# Side-chain swaps in a nanobody designed against an oomycete LYR protein

The starting design is a 124-residue nanobody (VHH) with no reliably predicted position on its target, a Complex 1 LYR protein domain-containing protein from Oomycota. All structures here are modelled, so every effect on binding is a prediction rather than a measurement.

Target sequence, possibly a single domain: MTGIGLRREVLALYRDVLRVAKDFPDRSIGRKLQYNARELLRLRRRESNAARIQTHLEEGRDALRVYQVLQNDPELLTAIKRKKTPIADAKK

Starting nanobody: QVQLQESGGGLVQPGGSLRLSCAASGFTGSYYYMSWVRQAPGEGREWVSGISWSGGSTDYADSVKGRFTIARDNVKNTLYLLMDSLKSDDTAVYYCAKNHPFFDGPILDVFVSWGQGTQVTVSS

The predicted pose of the binder on its target:
Amino acid sequence: MTGIGLRREVLALYRDVLRVAKDFPDRSIGRKLQYNARELLRLRRRESNAARIQTHLEEGRDALRVYQVLQNDPELLTAIKRKKTPIADAKK
Amino acid sequence: QVQLQESGGGLVQPGGSLRLSCAASGFTGSYYYMSWVRQAPGEGREWVSGISWSGGSTDYADSVKGRFTIARDNVKNTLYLLMDSLKSDDTAVYYCAKNHPFFDGPILDVFVSWGQGTQVTVSS
């Protein structure tokens, strides 16, 4: 895969992540996602190894799919937020 | 293929200290939010601590806050957990975990890759 093609795919991924973050139903999660996306783009912009870039794209697309599901399913989002409680606290 | 290897566990007396290490290979650790997660015998997994990309932000479970310190060395691609003032309740297998990109904290642990674990035992 050429460097131009990978750069285009990386930019498209981050654009899509930022779009999800902007419209995310939970504003705290949306703001965090926006910050994380910008930070990761900045940290990774100098990466030149094509295999590592491809891995980042694959993992990033998987993450985007998860956020898109959560964006459209408030009940699932609530359930996942509840799991922030340590598992030991959930034992009864 | 296993990409995370924990070490540094052992037997220690209450009030003692340990430093856990997690060597990352096959990926650049500073590109990921990284966490320590522990599991006591017969218990579920408990998130312990996490650290952001490049180490700019750290977070801790209330049960360890003030006693544990998470750190990373990006040159060695290694994550650390410094544990002070250890108590018997800290006895567990400690795992190093890699979060998916964009995810941080314990909310989305479904996307975490795990190491093999290192045993920490605190007993008098």

Numbering is sequential along each chain and follows no antibody scheme. All swaps are in the nanobody, and each variant is compared with the best design so far, called the parent sequence.

## Variant 1

Tyr31 to Ile in CDR1 is paired with Phe103 to Tyr in CDR3; neither original residue has assignable contacts. The pair is predicted to impair binding. The nanobody's placement stays uncertain, so contacts offer no explanation.

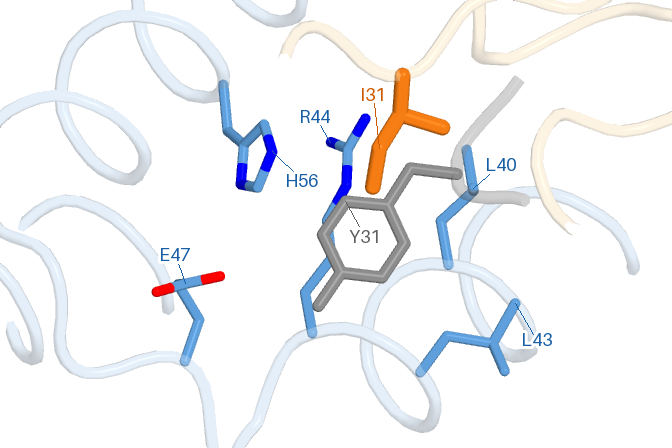
Tyr31 to Ile near target Leu43, Arg44 and Glu47, with the old side chain gray, the new one orange and target residues blue. Throughout, dashed lines are the polar contacts of just the one model drawn; the discussion ignores those that don't recur across predictions.

## Variant 2

Leu108 to Ile and Asp109 to Pro alter CDR3 neighbors with no defined partners. This variant is predicted to improve binding and becomes the parent sequence.

A definite pose appears. Ile108 rests against target Ile29, Tyr67 and Leu70, while Pro109 meets target Ile80, Lys84 and Pro86 and makes a backbone-to-backbone hydrogen bond with Ile87. Proline may stiffen the loop while removing a charge from largely nonpolar surroundings, although neither swap is tested alone.

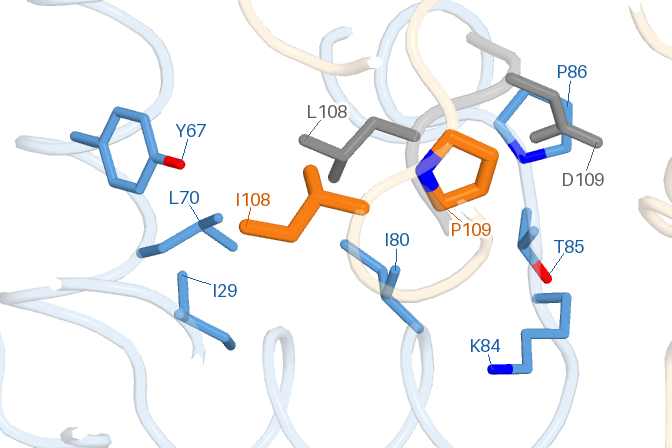
Leu108 to Ile and Asp109 to Pro beside target Ile29, Tyr67, Ile80 and Pro86.

## Variant 3

Pro101 to Gln changes a residue touching target Leu40 and Glu59, and Pro109 to Arg changes the partner of target Ile80, Lys84 and Pro86. Together they are predicted to impair binding severely. No dependable pose remains, perhaps because two flexible polar side chains replace rings that restrain CDR3.

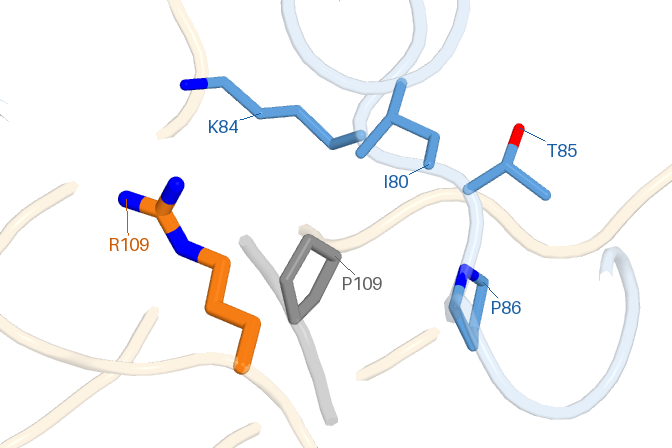
Pro109 to Arg, laid onto the parent's pose, near target Ile80, Lys84 and Pro86.

## Variant 4

The swaps are Phe102 to Leu and Phe103 to Val. Phe102 sits among target helix residues including Tyr14, Val17, Leu33 and Leu40; Phe103 lies on target Ala63, Val66 and Tyr67. The change is predicted to impair binding greatly, and the pose becomes uncertain. Both replacements are hydrophobic, suggesting that this surface also needs the bulk or flatness of at least one ring.

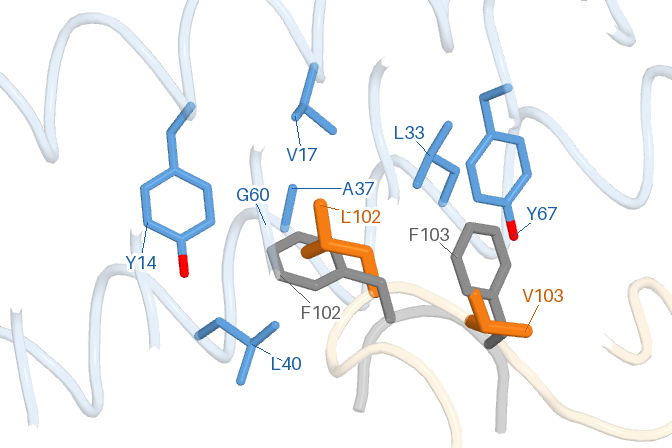
Phe102 to Leu and Phe103 to Val among target Tyr14, Leu33, Leu40 and Tyr67.

## Variant 5

Pro101 to Tyr and Pro109 to Asn replace the prolines beside target Leu40 and Pro86, respectively. This combination is predicted to impair binding sharply. The nanobody has no settled position, and the likely cost is again lost backbone restraint, which an aromatic ring cannot supply.

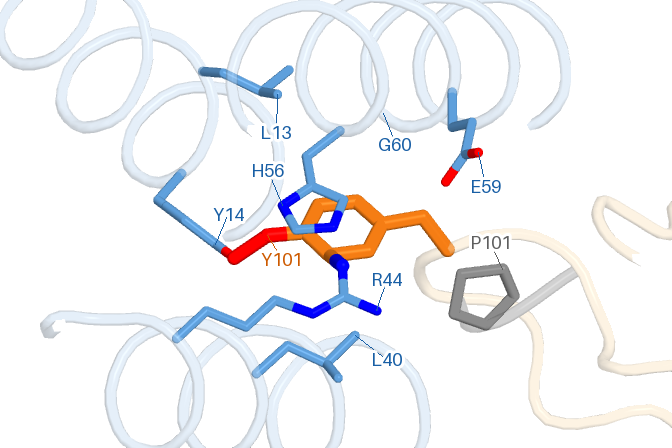
Pro101 to Tyr near target Tyr14, Leu40, His56 and Glu59.

## Variant 6

Pro101 to Asn, beside target Leu40 and Glu59, accompanies Ile108 to Thr, beside target Ile29, Tyr67 and Leu70. The two are predicted to impair binding by a wide margin. New contacts cannot be assigned, but threonine, though branched like isoleucine, may suit the nonpolar patch poorly because of its hydroxyl.

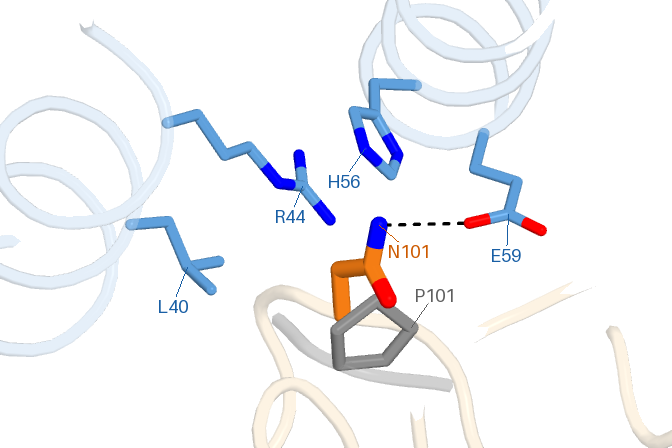
Pro101 to Asn near target Leu40, Arg44, His56 and Glu59.

## Variant 7

Phe103 to Arg affects the contact with target Ala63, Val66 and Tyr67, and Phe111 to Asp affects that with target Pro86. Introducing these charges is predicted to impair binding severely, and no clear pose results. Charged groups are costly to remove from water, and these partners probably offer little compensation.

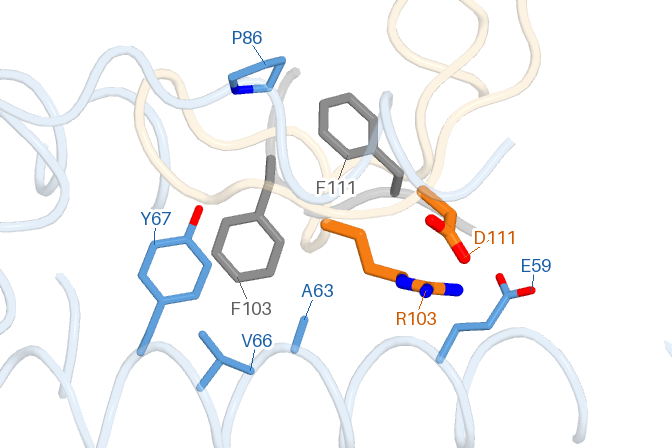
Phe103 to Arg and Phe111 to Asp with target Ala63, Val66, Tyr67 and Pro86.

## Variant 8

Pro101 to Ala and Ile107 to Gly trim residues that touch the target, the first at Leu40 and Glu59 and the second at Ile29. The trimming is predicted to impair binding. The docking is no longer well defined, possibly because the loop is more flexible and presents less nonpolar surface.

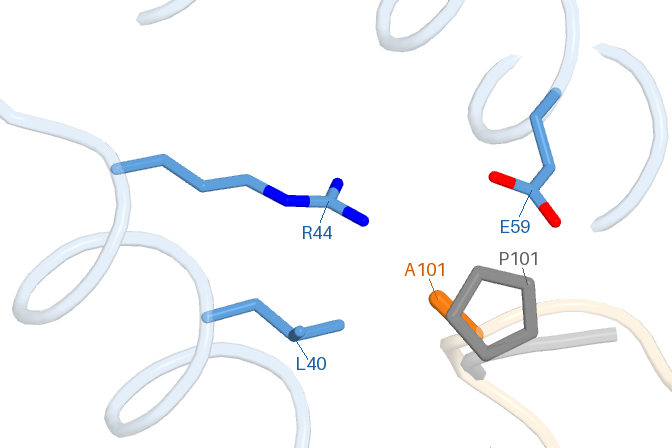
Pro101 to Ala beside target Leu40, Arg44 and Glu59.

## Variant 9

His100 to Lys comes with Phe103 to Glu. The histidine hydrogen-bonds to the backbone of target Glu59, and the phenylalanine covers target Ala63, Val66 and Tyr67. These swaps are predicted to impair binding greatly, leaving the pose unresolved. Any attraction between lysine and target Glu59 may be outweighed by placing a carboxylate on a nonpolar helix face.

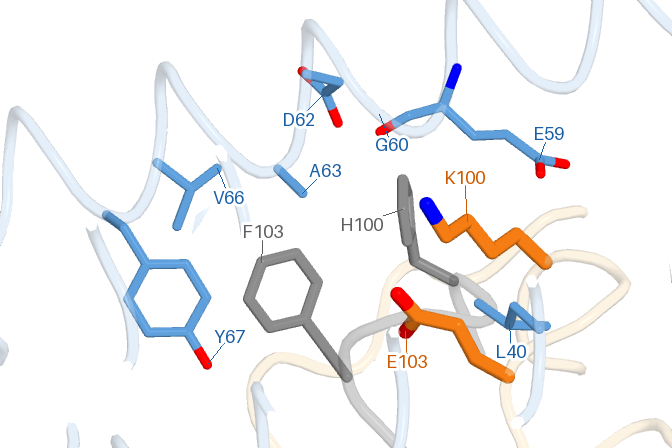
His100 to Lys and Phe103 to Glu, laid onto the parent's pose, near target Glu59, Ala63 and Tyr67.

## Variant 10

Ile108 to Glu and Pro109 to Ile alter the segment spanning target Ile29, Tyr67, Leu70, Ile80 and Pro86. The variant is predicted to impair binding heavily and cannot be placed reliably. A charge in a hydrophobic site and the loss of proline's rigidity are both plausible causes.

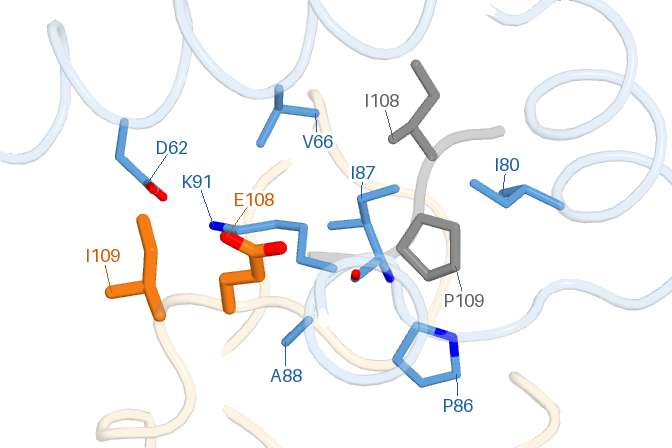
Ile108 to Glu and Pro109 to Ile, laid onto the parent's pose, near target Val66, Ile80, Pro86 and Ile87.

## Variant 11

Pro106 to Tyr changes a residue whose backbone hydrogen-bonds to target Lys84, while Ile108 to Ser changes the partner of target Ile29, Tyr67 and Leu70. Jointly they are predicted to impair binding. No firm arrangement emerges; serine is probably too small and polar for this patch, and losing the proline may contribute.

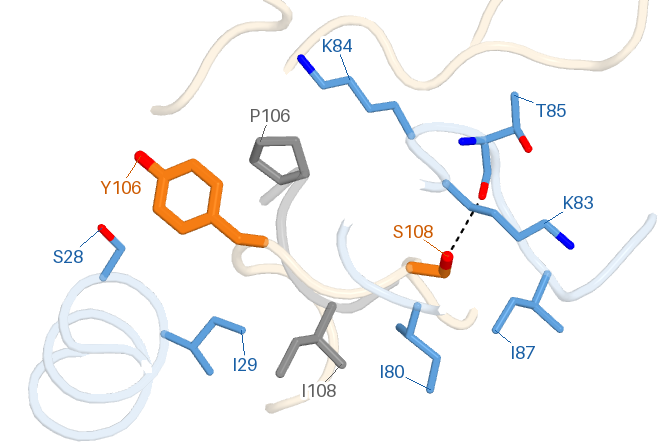
Pro106 to Tyr and Ile108 to Ser near target Ile29, Ile80 and Lys84.

## Variant 12

Pro106 to Glu and Ile108 to Phe involve the same sites, by target Lys84 and the patch around target Tyr67. This pairing is also predicted to impair binding, with the placement in doubt. Phenylalanine preserves hydrophobicity, so its shape or the change at position 106 may be responsible.

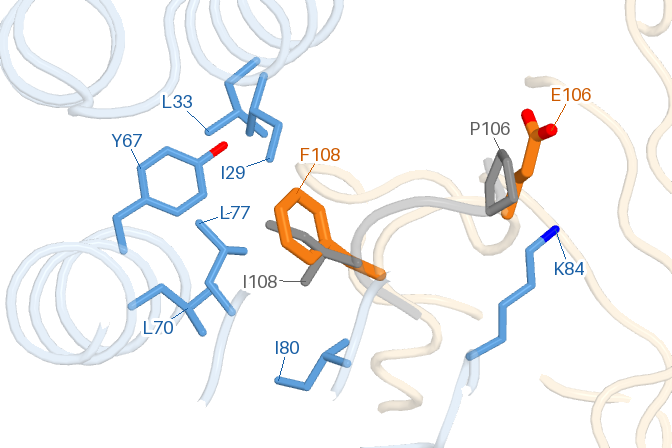
Pro106 to Glu and Ile108 to Phe near target Ile29, Tyr67, Leu70 and Lys84.

## Variant 13

Pro101 to Gly, next to target Leu40 and Glu59, is combined with Ile108 to Leu, next to target Ile29, Tyr67 and Leu70. The result is predicted to impair binding severely and lacks a trustworthy pose. Since leucine is a conservative replacement, glycine's backbone freedom seems the likelier cause.

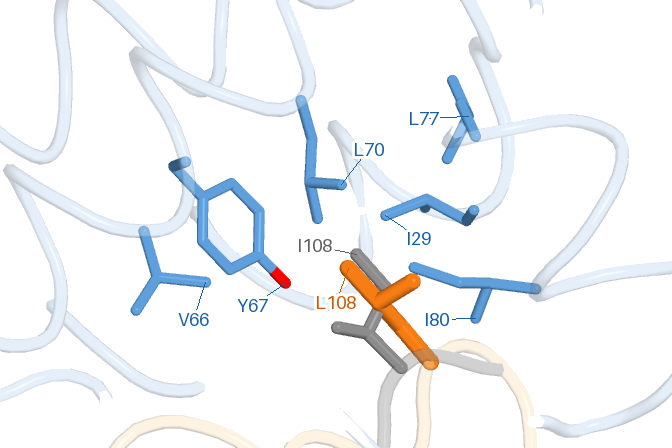
Ile108 to Leu among target Ile29, Tyr67, Leu70 and Ile80.

## Variant 14

Pro109 to Glu and Val110 to Ile lie along a target loop, where the proline touches Lys84 and Pro86 and the valine touches Ile87. They are predicted to impair binding greatly. The interface cannot be resolved, and the outcome fits the idea, common to every replacement of Pro109, that its ring positions the backbone against this loop.

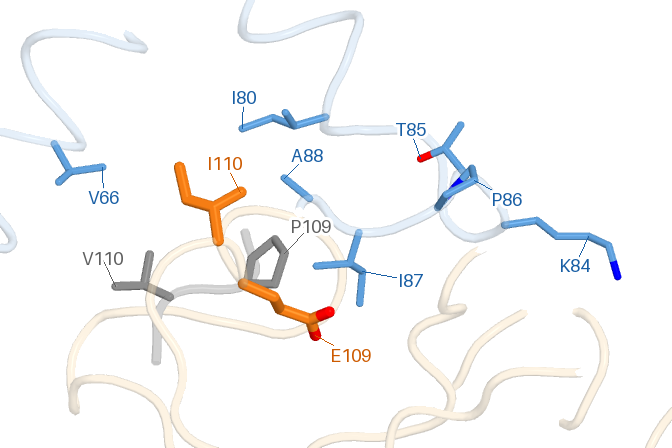
Pro109 to Glu and Val110 to Ile along target Lys84, Pro86, Ile87 and Ala88.

## Variant 15

Gly29 to Phe, at a CDR1 position without lasting target contact, is combined with Ile108 to Leu, next to target Ile29, Tyr67 and Leu70. The pair is predicted to improve binding and is carried forward in the parent sequence.

Leu108 keeps target Ile29 and Tyr67 and exchanges Leu70 for Ile80. Phe29 finds no steady partner, but nearby Tyr31 gains hydrogen bonds to target Arg44 and Glu47, and Tyr32 gains one to target Glu59. Meanwhile, Phe102 loses its backbone hydrogen bond to target Asn36, and Pro109 leaves target Ile80 and Pro86. Phe29 may help indirectly by shaping CDR1, though its effect is not isolated.

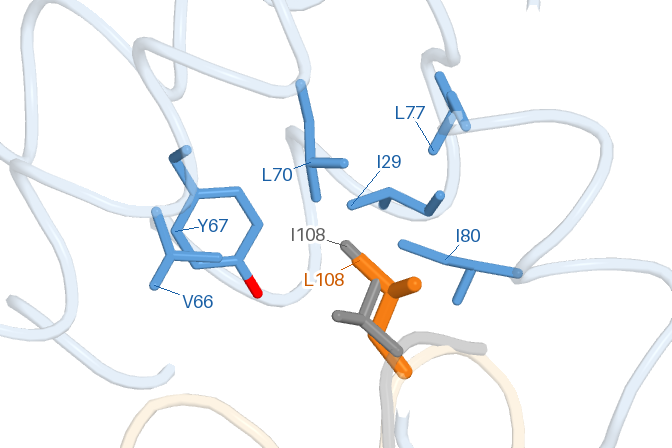
Ile108 to Leu beside target Ile29, Val66, Tyr67, Leu70 and Ile80.

## Variant 16

Phe102 to Trp enlarges the ring enclosed by target Tyr14, Val17, Leu33, Leu40 and their neighbors; Ser113 to Val changes a residue with no persistent target partner. The swaps are predicted to impair binding. Trp102 retains most pocket contacts but loses target Asn36 and Glu59, and Val113 remains unengaged. The pocket may fit phenylalanine more closely, although an indirect effect of valine is possible.

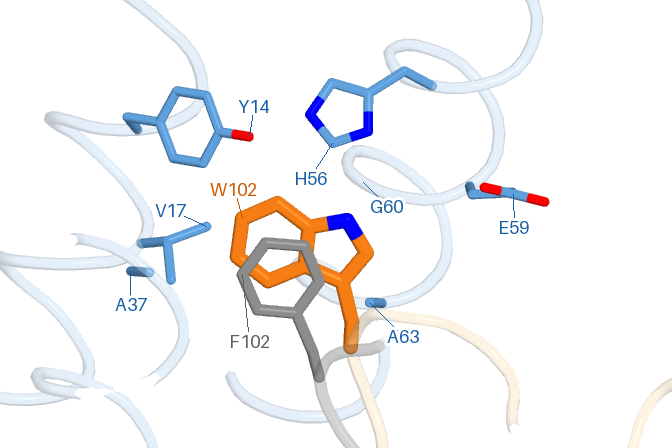
Phe102 to Trp among target Tyr14, Val17, Ala37, Gly60 and Ala63.

## Variant 17

His100 to Ala shortens a residue that touches target Glu59 and Asp62 and hydrogen-bonds to the Glu59 backbone. Gly105 to Tyr adds a ring at a position without consistent contact. Together they are predicted to improve binding, and both are kept.

The pose shifts, with Ala100 only grazing target Glu59 and Ala63, and Tyr105 brushing target Lys32 and Lys84. Lys98 gains a salt bridge to target Glu59, Trp47 meets target Ile87, and Tyr31 settles against target Glu47 while losing its backbone bond to target Arg44. Pro101 loses target Leu40 and a backbone bond to target Asn36. The benefit is probably indirect, perhaps with alanine making room for Lys98, but neither swap can be credited alone.

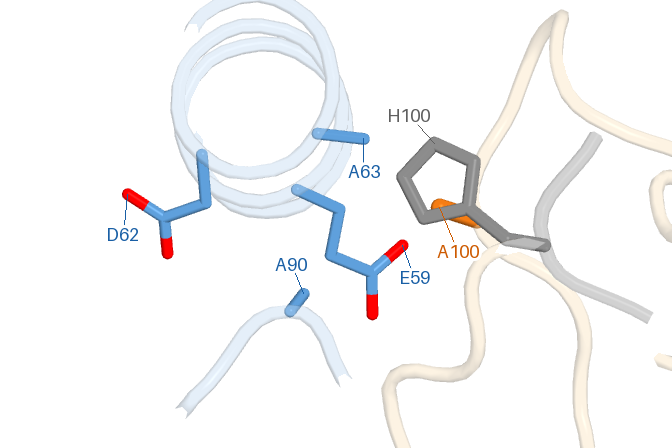
His100 to Ala near target Glu59, Asp62 and Ala63.

## The resulting design

Variant 17 is the best overall. It differs from the start by Phe29, Ala100, Tyr105 and Pro109 and is predicted to bind far better, with moderate confidence in the modelled interface.

Final nanobody: QVQLQESGGGLVQPGGSLRLSCAASGFTFSYYYMSWVRQAPGEGREWVSGISWSGGSTDYADSVKGRFTIARDNVKNTLYLLMDSLKSDDTAVYYCAKNAPFFDYPILPVFVSWGQGTQVTVSS

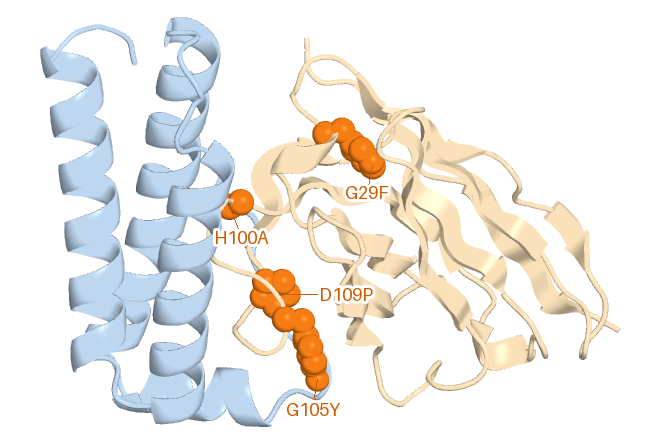
The whole final complex, target pale blue and nanobody pale orange, with side chains that differ from the start as orange spheres.

## What the target wants from a binder

The predictions favor a hydrophobic CDR3 against the target's helices: phenylalanine at 102 in the pocket by target Tyr14, Val17 and Leu40, another at 103 against target Ala63 and Tyr67, and branched aliphatic residues at 107 and 108. They also favor prolines at 101, 106 and 109, with the backbone of Pro109 and Phe111 pairing with the target loop around Ala88.

Polar contacts border this core. Nanobody Lys98, Asp104 and Arg45 form salt bridges with target Glu59, Lys32 and Asp89, respectively, and the CDR1 tyrosines at 31 and 32 hydrogen-bond to target Glu47 and Glu59.

Although paired swaps leave individual effects uncertain, the predictions disfavor replacing the prolines, resizing Phe102, or putting charged or small polar side chains at 103, 108 or 111.